The target was a DUF192 domain-containing protein from Candidatus Woesearchaeota archaeon; DUF marks a domain of unknown function.

Target sequence: MAGKETKFLKDWAVRYIKNKDIITKKITSLKENESDFTVVKETEHKYFIIPFLKDIKEVTEFKKYEHGKTLICFHTNDNFNFLIENWNDFVGLGRHFVIYFVNPFSKLDRVLNICPYTHQLISDEESLKLGLKTMSETVEFTTEEEIKKIVSS

The site lay mainly on target helices between Tyr117 and Thr138. Leu121, Ile122, Leu128, Leu130, Leu132 and Met135 gave it a greasy surface, and Asp124 and Glu126 added negative charge. Beside it, a loop and strand ran from Arg95 to Val98, with Arg95 as a positive patch. The binder was a 92-residue minibinder whose first two helices and N-terminal loop faced this site.

Starting binder sequence: HKRFEDYNPEEQKELRRFARVLFNAGAILQGIPLDEESEEAEAAYEKNAEDLRNIMEAVSNGILTPRQALEKLIEYVRNSPSLGRYYPLIVQ

The predicted pose of the binder on its target:
């Protein structure tokens, strides 16, 4: 049931974004849908929730969205490898696209964020591989199996 | 030009640290508040991106050793008007 994991991750992400805004209080509107939410500050920013990345077509559809956009998924090896395997498609989403890899239960950092466009701009292939590998370890990896177990309880 | 695996262990350690610092600088760069789209913020993004790329290319092209590149990257971050405020987050 993809709905349980998506709802869990969306609810977590909404709290995460609100918590970052507690001091600055710049959010004027937050609207949730089943699998995304939109935050308005000075401009609009849309957060897309896809817990487990399976199909690059789902991601390339984000190109049509003209404002700032963030894809939020769990920090699994499969999701991280999906980013690496489809790197050029992710870069093509532009400077205002960010991907979050989330493990809500990590004893380390809980969110790894990456702007593929920016990292492509400043890194060559070898530096990028080393940097991505190093940074992937700042958040504990989880698994689809572990996540499904948790959301079912 | 050498592949990562052909560097000695000391140089590999320096390249891993270089890559980490470069990645952290990129993360700050993407998040330098473009809370608003200002000409100043756009210029800072473009300048930092170009300068970081040039340092990275210098080590890739063999102009700088891994040690020299790491030192140059750290000094660049320290002295950057826009990145220097985040020095502890970027370096170590």
């Amino acid at each position: 049931m993809a709905g349980k994991e998506t709802k869990f991750l969306k609810d977590w992400a909404v709290r995460y974004i609100k918590n970052k805004d507690i001091i600055t209080k710049k959010i004027t509107s937050l609207k949730e849908n089943e699998s995304d939410f939109t935050v308005v500050k000075e401009t609009e920013h849309k957060y897309f929730i896809i817990p487990f990345l399976k199909d690059i077509k789902e991601v390339t559809e984000f190109k049509k969205y003209e404002h700032g956009k963030t894809l939020i998924c769990f920090h699994t090896n499969d999701n991280f490898n999906f980013l690496i395997e489809n790197w050029n498609d992710f870069v093509g989403l532009g400077r205002h696209f960010v991907i979050y890899f989330v493990n809500p239960f990590s004893k380390l950092d809980r969110v790894l964020n990456i702007c593929p466009y920016t990292h492509q701009l400043i890194s060559d292939e070898e530096s990028l591989k080393l940097g991505l590998k190093t940074m992937s370890e700042t958040v504990e990896f989880t698994t689809e199996e572990e996540i499904k177990k948790i959301v079912s309880s | 030009h050498k592949r990562f695996e052909d560097y000695n262990p000391e140089e590999q350690k320096e390249l891993r640290r270089f890559a980490r610092v470069l990645f952290n600088a990129g993360a700050i760069l993407q998040g330098i508040p473009l809370d608003e789209e200002s000409e100043e913020a756009e210029a800072a993004y473009e300048k930092n991106a170009e300068d970081l790329r040039n340092i990275m290319e210098a080590v890739s092209n063999g102009i700088l050793t891994p040690r020299q590149a790491l030192e140059k990257l750290i000094e660049y971050v320290r002295n950057s008007p826009s990145l220097g405020r985040y020095y502890p987050l970027i370096v170590q």

Nothing here was measured: structures and binding outcomes alike were computational predictions. Each variant was compared with the reference, meaning the best design so far.

## Variant 1: Y45N and L52I

Looking at Y45N with L52I, the predicted binding verdict was strongly unfavorable, and the reference stood. Both residues sit on the binder's helix 2. In the reference, Tyr45 packed on target Arg95 and Leu121 and hydrogen-bonded to Thr118, while Leu52 packed on Ile122. The model placed neither new side chain reliably, so the contacts could not show which substitution did the harm. Asn is smaller than Tyr and has no ring, which may have mattered.

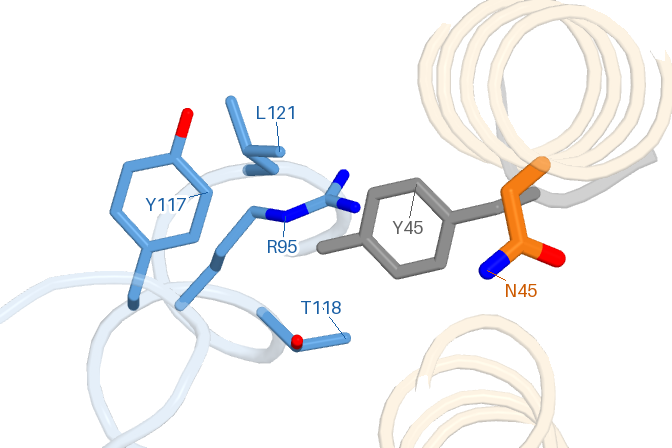
Close-up of Y45N near target Arg95, Tyr117, Thr118 and Leu121, with the old side chain in gray, the new one in orange and target residues in blue. Dashes in these pictures mark polar contacts in a single prediction; the text goes by what most predictions agree on, which may be fewer bonds.

## Variant 2: F4Y and A49V

Predicted affinity of the binder for the target following F4Y with A49V, measured against the reference, increased. Both substitutions were carried forward. Residue 4, in the N-terminal loop, kept its packing on target Leu130 and its backbone hydrogen bond to Glu126. On helix 2, Ala49 had touched Leu121; Val49 reached Ile122 as well. The larger nonpolar side chain probably suited that greasy patch, but this pair alone could not divide the credit.

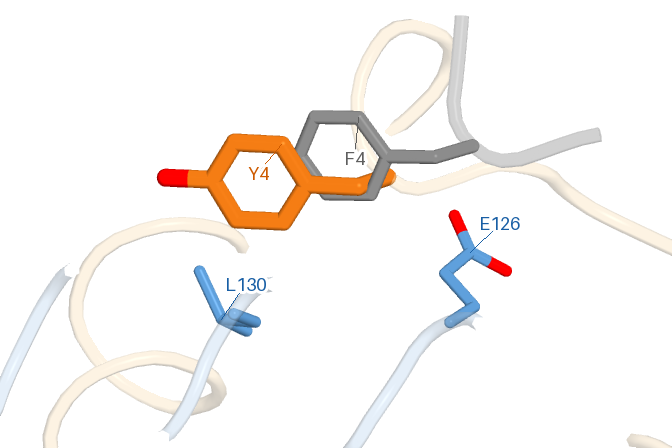
Close-up of F4Y near target Glu126 and Leu130.

## Variant 3: R16L and R53L

Predicted outcome of R16L with R53L: the complex with the target was strongly destabilized. The reference was kept. On helix 1, Arg16 had made only marginal contact, and Leu16 packed on target Leu130. On helix 2, the Arg53 side chain had hydrogen-bonded to the backbone of Leu121 and Ser123; Leu53 packed on Ile122 instead. Leu cannot form such hydrogen bonds, a likely part of the loss, though the two substitutions were not separated.

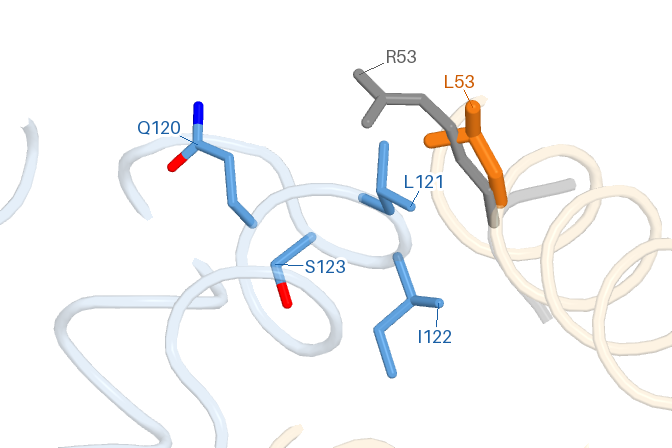
Close-up of R53L near target Gln120, Leu121, Ile122 and Ser123.

## Variant 4: F23I and M56Y

The short version for F23I with M56Y: likely much worse binding, so neither was adopted. Phe23, on helix 1, had packed on target Ile114, His119, Leu128, Gly131, Leu132 and Met135. Ile23 lost Ile114 and Leu128. On helix 2, Tyr56 kept Met56's packing on Ser123, Asp124 and Ser127 and added hydrogen bonds there, while neighboring Ser60 lost its own to Asp124. The smaller, ringless Ile probably filled the greasy pocket less well, but the share due to M56Y stayed unknown.

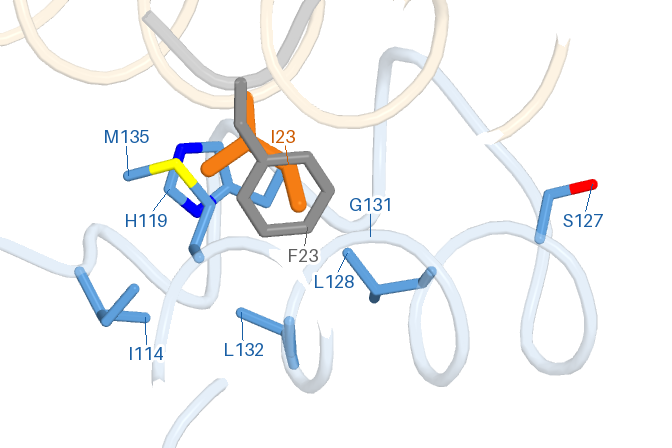
Close-up of F23I near target Ile114, His119, Ser127, Leu128, Gly131, Leu132 and Met135.

## Variant 5: Y4F

The Y4F substitution was predicted to reduce affinity for the target, and Tyr4 stayed. This reversed one half of variant 2 by itself, which suggests that Tyr4 was worth having in the reference. Phe4 still packed on target Leu130, but the backbone hydrogen bond to Glu126 was gone, as was one from binder Gln30 to Thr118. Phe4 had made that same backbone bond in the starting design, so the contacts did not clearly explain why Tyr was preferred.

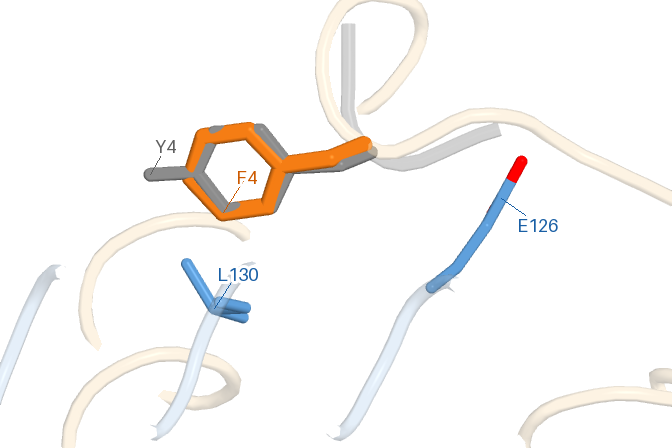
Close-up of Y4F near target Glu126 and Leu130.

## Variant 6: V49L and M56E

Against the reference, V49L with M56E likely lost on binding by a wide margin; Val49 and Met56 were retained. On helix 2, Leu49 still packed on target Leu121 but no longer on Ile122, despite its extra size. Glu56 gained hydrogen bonds to Ser127 and the backbone of Asp124, yet put a negative charge close to Asp124's own. That repulsion may have contributed, although the pair left the blame undivided.

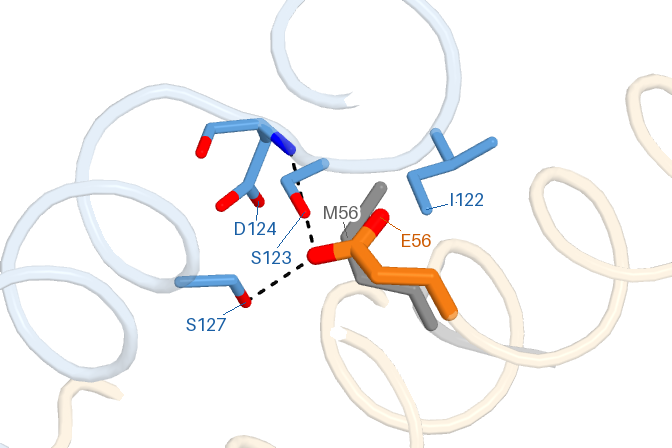
Close-up of M56E near target Ile122, Ser123, Asp124 and Ser127.

## Variant 7: A27D and E42Q

Looking at A27D with E42Q, the predicted binding verdict was strongly unfavorable, and the reference did not change. Ala27, on helix 1, had only grazed target Cys115 and His119; Asp27 grazed Asn113. On helix 2, Glu42 had formed a salt bridge with Arg95, and uncharged Gln42 made no steady contact. The whole binder also shifted, with Tyr4 leaving Leu130 for Lys133 and Thr134. With so much moving at once, no single cause could be assigned.

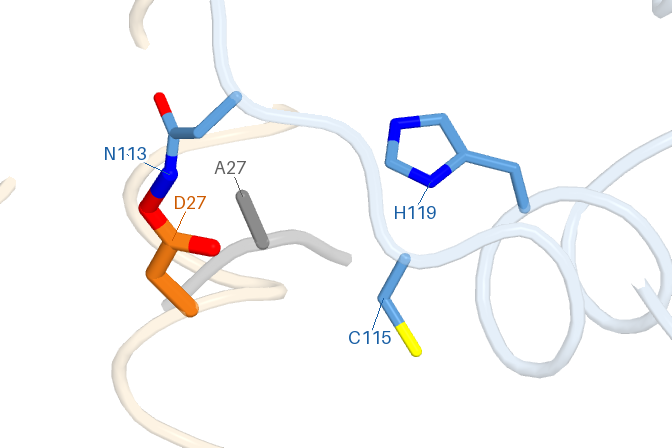
Close-up of A27D near target Asn113, Cys115 and His119.

## Variant 8: Y4Q and L22I

Predicted affinity following Y4Q with L22I, with the reference as the yardstick, decreased sharply. Tyr4 and Leu22 remained. Gln4 held the backbone hydrogen bond to target Glu126 but lost the packing on Leu130, plausibly because a polar side chain suits a greasy neighbor poorly. On helix 1, Ile22 packed on Ile122 just as Leu22 had, so its contacts gave no reason for a loss. Neither substitution was tested alone here.

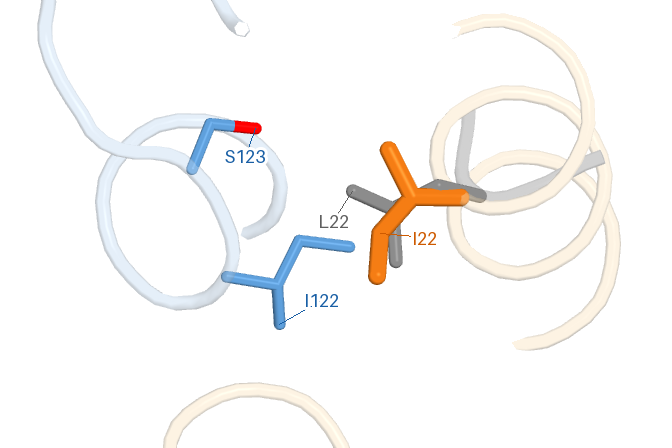
Close-up of L22I near target Ile122 and Ser123.

## Variant 9: F23Y and L34V

Predicted outcome of F23Y with L34V: the complex with the target was strongly destabilized. Phe23 and Leu34 were kept. Tyr23 hydrogen-bonded to target Asn113 and its backbone, but gave up packing on Leu128, Gly131 and Leu132. At the end of helix 1, Val34 still packed on His96, as Leu34 had. The added hydroxyl is polar and probably sat poorly in the greasy pocket, though a cost from L34V could not be excluded.

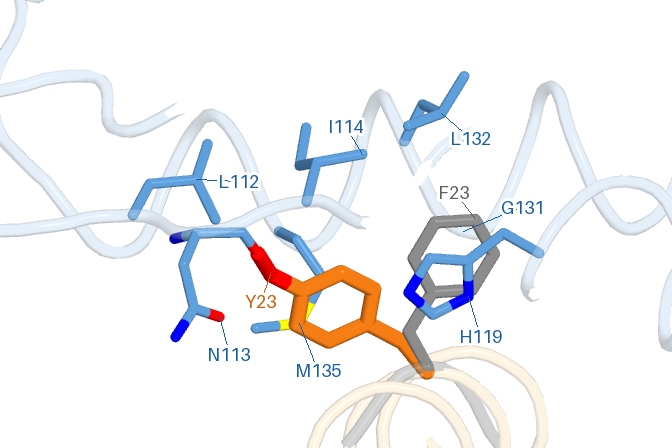
Close-up of F23Y near target Leu112, Asn113, Ile114, His119, Gly131, Leu132 and Met135.

## Variant 10: P33F

The short version for P33F: likely better binding, and Phe33 entered the reference. Pro33, near the end of helix 1, had made no steady contact with the target. Phe33 packed on target Arg95. A large aromatic ring can lie favorably against an arginine side chain, which probably accounts for the gain. As the only substitution, it could be credited directly.

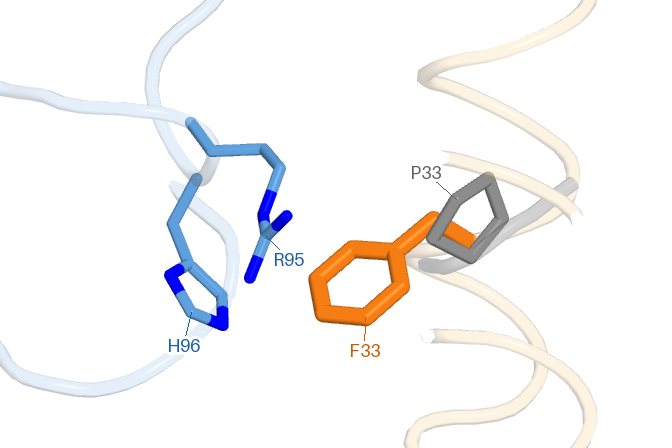
Close-up of P33F near target Arg95 and His96.

## Variant 11: E42A

The E42A substitution was predicted to be neutral with respect to affinity for the target, so the reference retained Glu42. The salt bridge from Glu42 to target Arg95 disappeared, and Ala42 only brushed that residue. A salt bridge at a surface often repays little more than the cost of stripping water from both charges, which may be why its loss went unpunished. This also made E42Q a less likely main culprit in variant 7.

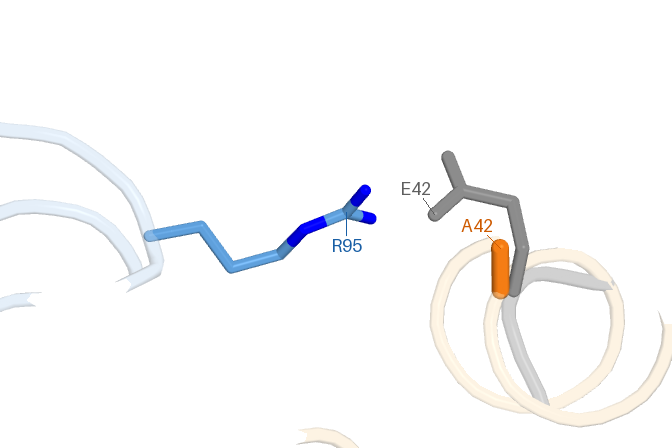
Close-up of E42A near target Arg95.

## Variant 12: Q30D

Against the reference, Q30D likely lost on binding, and Gln30 stayed. From helix 1, the Gln30 side chain had hydrogen-bonded to Thr118 and to the backbone of target Arg95 and Phe97, while packing on Arg95, Cys115 and Thr118. Asp30 kept Thr118 and Cys115 but lost every contact with Arg95 and Phe97. Its shorter side chain probably could not span both sides of the site.

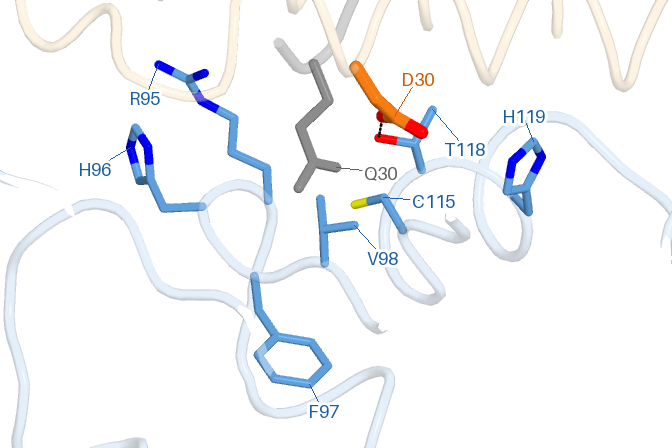
Close-up of Q30D near target Arg95, His96, Phe97, Val98, Cys115, Thr118 and His119.

## Variant 13: L34F and Y45S

Looking at L34F with Y45S, the predicted binding verdict was strongly unfavorable, leaving the reference as it was. Phe34 packed on target His45, His96 and Val98, more partners than Leu34 had, but the backbone hydrogen bond to Thr43 was lost. Ser45 made no steady contact, whereas Tyr45 had packed on Arg95 and Thr118 and hydrogen-bonded to Thr118. Ser is too small to replace that ring, a probable contributor, but the effect of L34F was not isolated.

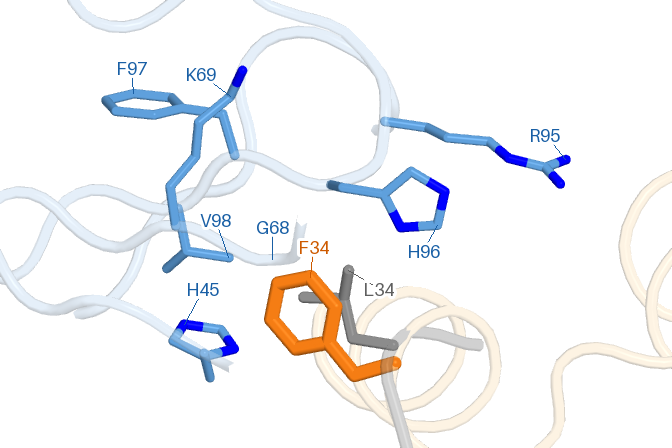
Close-up of L34F near target His45, Gly68, Lys69, Arg95, His96, Phe97 and Val98.

## Variant 14: F23H and L34A

Predicted affinity following F23H with L34A, relative to the reference, decreased, and both original residues were retained. His23 hydrogen-bonded to target His119 and the backbone of Ser127, yet no longer packed on Leu132. Ala34 lost the packing on His96. The more polar His and the smaller Ala both offered less greasy surface, which may explain the result, but their shares were not resolved.

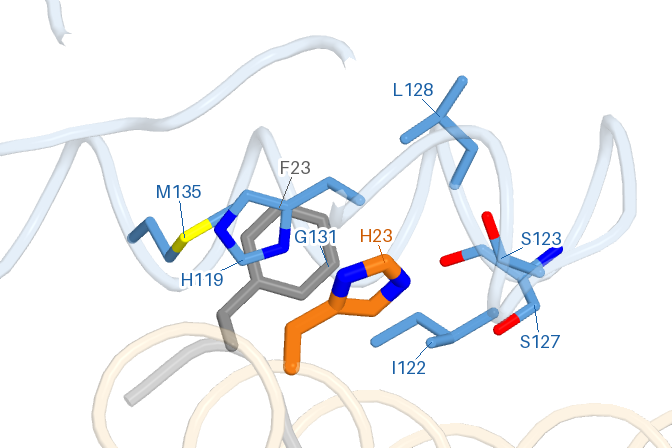
Close-up of F23H near target His119, Ile122, Ser123, Ser127, Leu128, Gly131 and Met135.

## Variant 15: Y45H

Predicted outcome of Y45H: the complex with the target was destabilized, so Tyr45 remained. His45 only skimmed target Thr118, losing the hydrogen bond there and the packing on Arg95. This was the first test of position 45 by itself. His is aromatic too, but smaller, and it probably fell short of both partners.

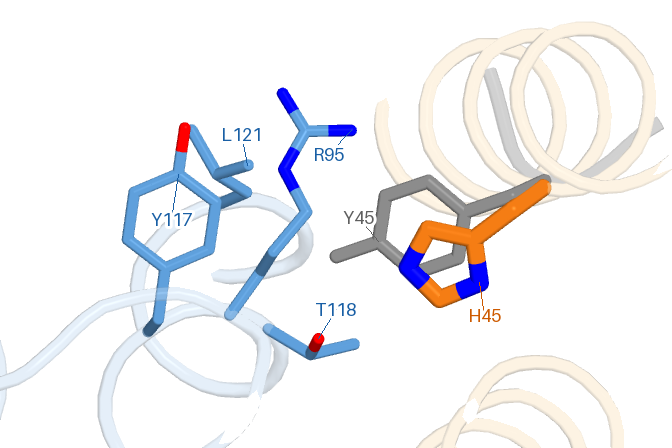
Close-up of Y45H near target Arg95, Tyr117, Thr118 and Leu121.

## Variant 16: A27L and Y45H

The short version for A27L with Y45H: likely much worse binding, and the reference was unchanged. His45 again barely met target Thr118. Leu27 packed on Asn113, where Ala27 had made only glancing contact. Since Y45H alone had a milder predicted loss, A27L seems to have added to the damage; a bulky side chain may not fit this close-set part of helix 1.

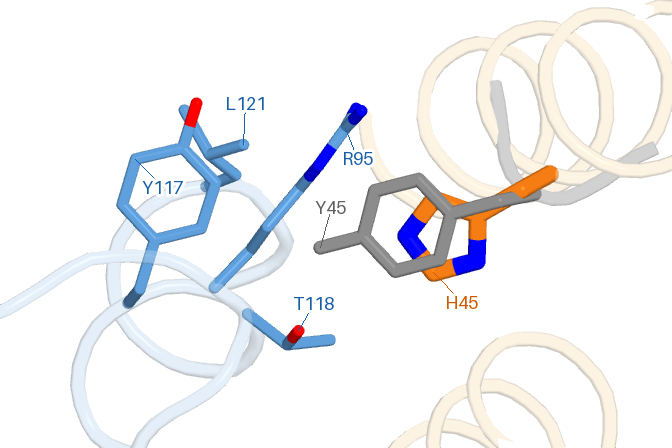
Close-up of Y45H, made together with A27L, near target Arg95, Tyr117, Thr118 and Leu121.

## Final design

The overall best was the design from variant 10, carrying F4Y, A49V and P33F. It was predicted to bind far better than the starting design.

Final binder sequence: HKRYEDYNPEEQKELRRFARVLFNAGAILQGIFLDEESEEAEAAYEKNVEDLRNIMEAVSNGILTPRQALEKLIEYVRNSPSLGRYYPLIVQ

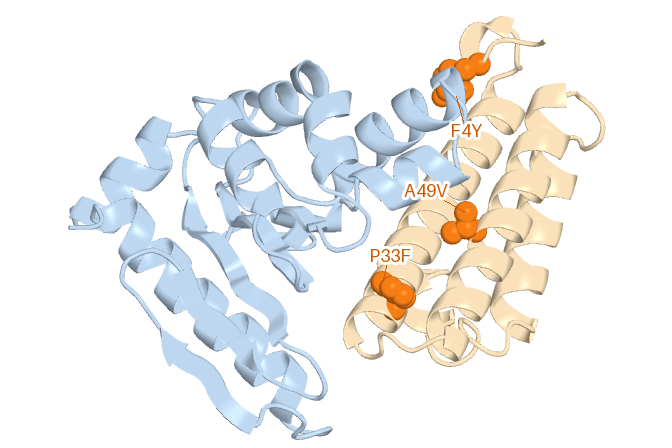
The whole final complex, with the target in pale blue, the binder in pale orange and the side chains that differ from the start as orange spheres.

## What this target wants from a binder

The predictions favored a greasy helix 1 set against the target's helices. Position 23 carried much of it: Phe covered His119, Leu128, Gly131, Leu132 and Met135, and Ile, Tyr and His each lost part of that packing, though always alongside a second substitution. Position 4 favored Tyr over Phe when tested alone. Position 49 appeared to suit Val, touching Leu121 and Ile122, but its gain was never isolated.

Around Arg95, large side chains did best. Phe33 improved on Pro, and Tyr45 outperformed His. Gln30 had the length and polarity to bridge Thr118 and the Arg95–Phe97 backbone, which Asp lacked. Glu42's salt bridge, by contrast, looked dispensable.

Other advice is more tentative, because it rests on paired substitutions. Arg53 is best kept for its hydrogen bonds to the target backbone, Leu34 for its place beside His96, and Met56 in preference to an acid near Asp124. Position 27 seems to call for something small. The main things to avoid are polar groups in the Phe23 pocket, shortened side chains at 30 and 45, and the assumption that a new hydrogen bond will repay lost packing.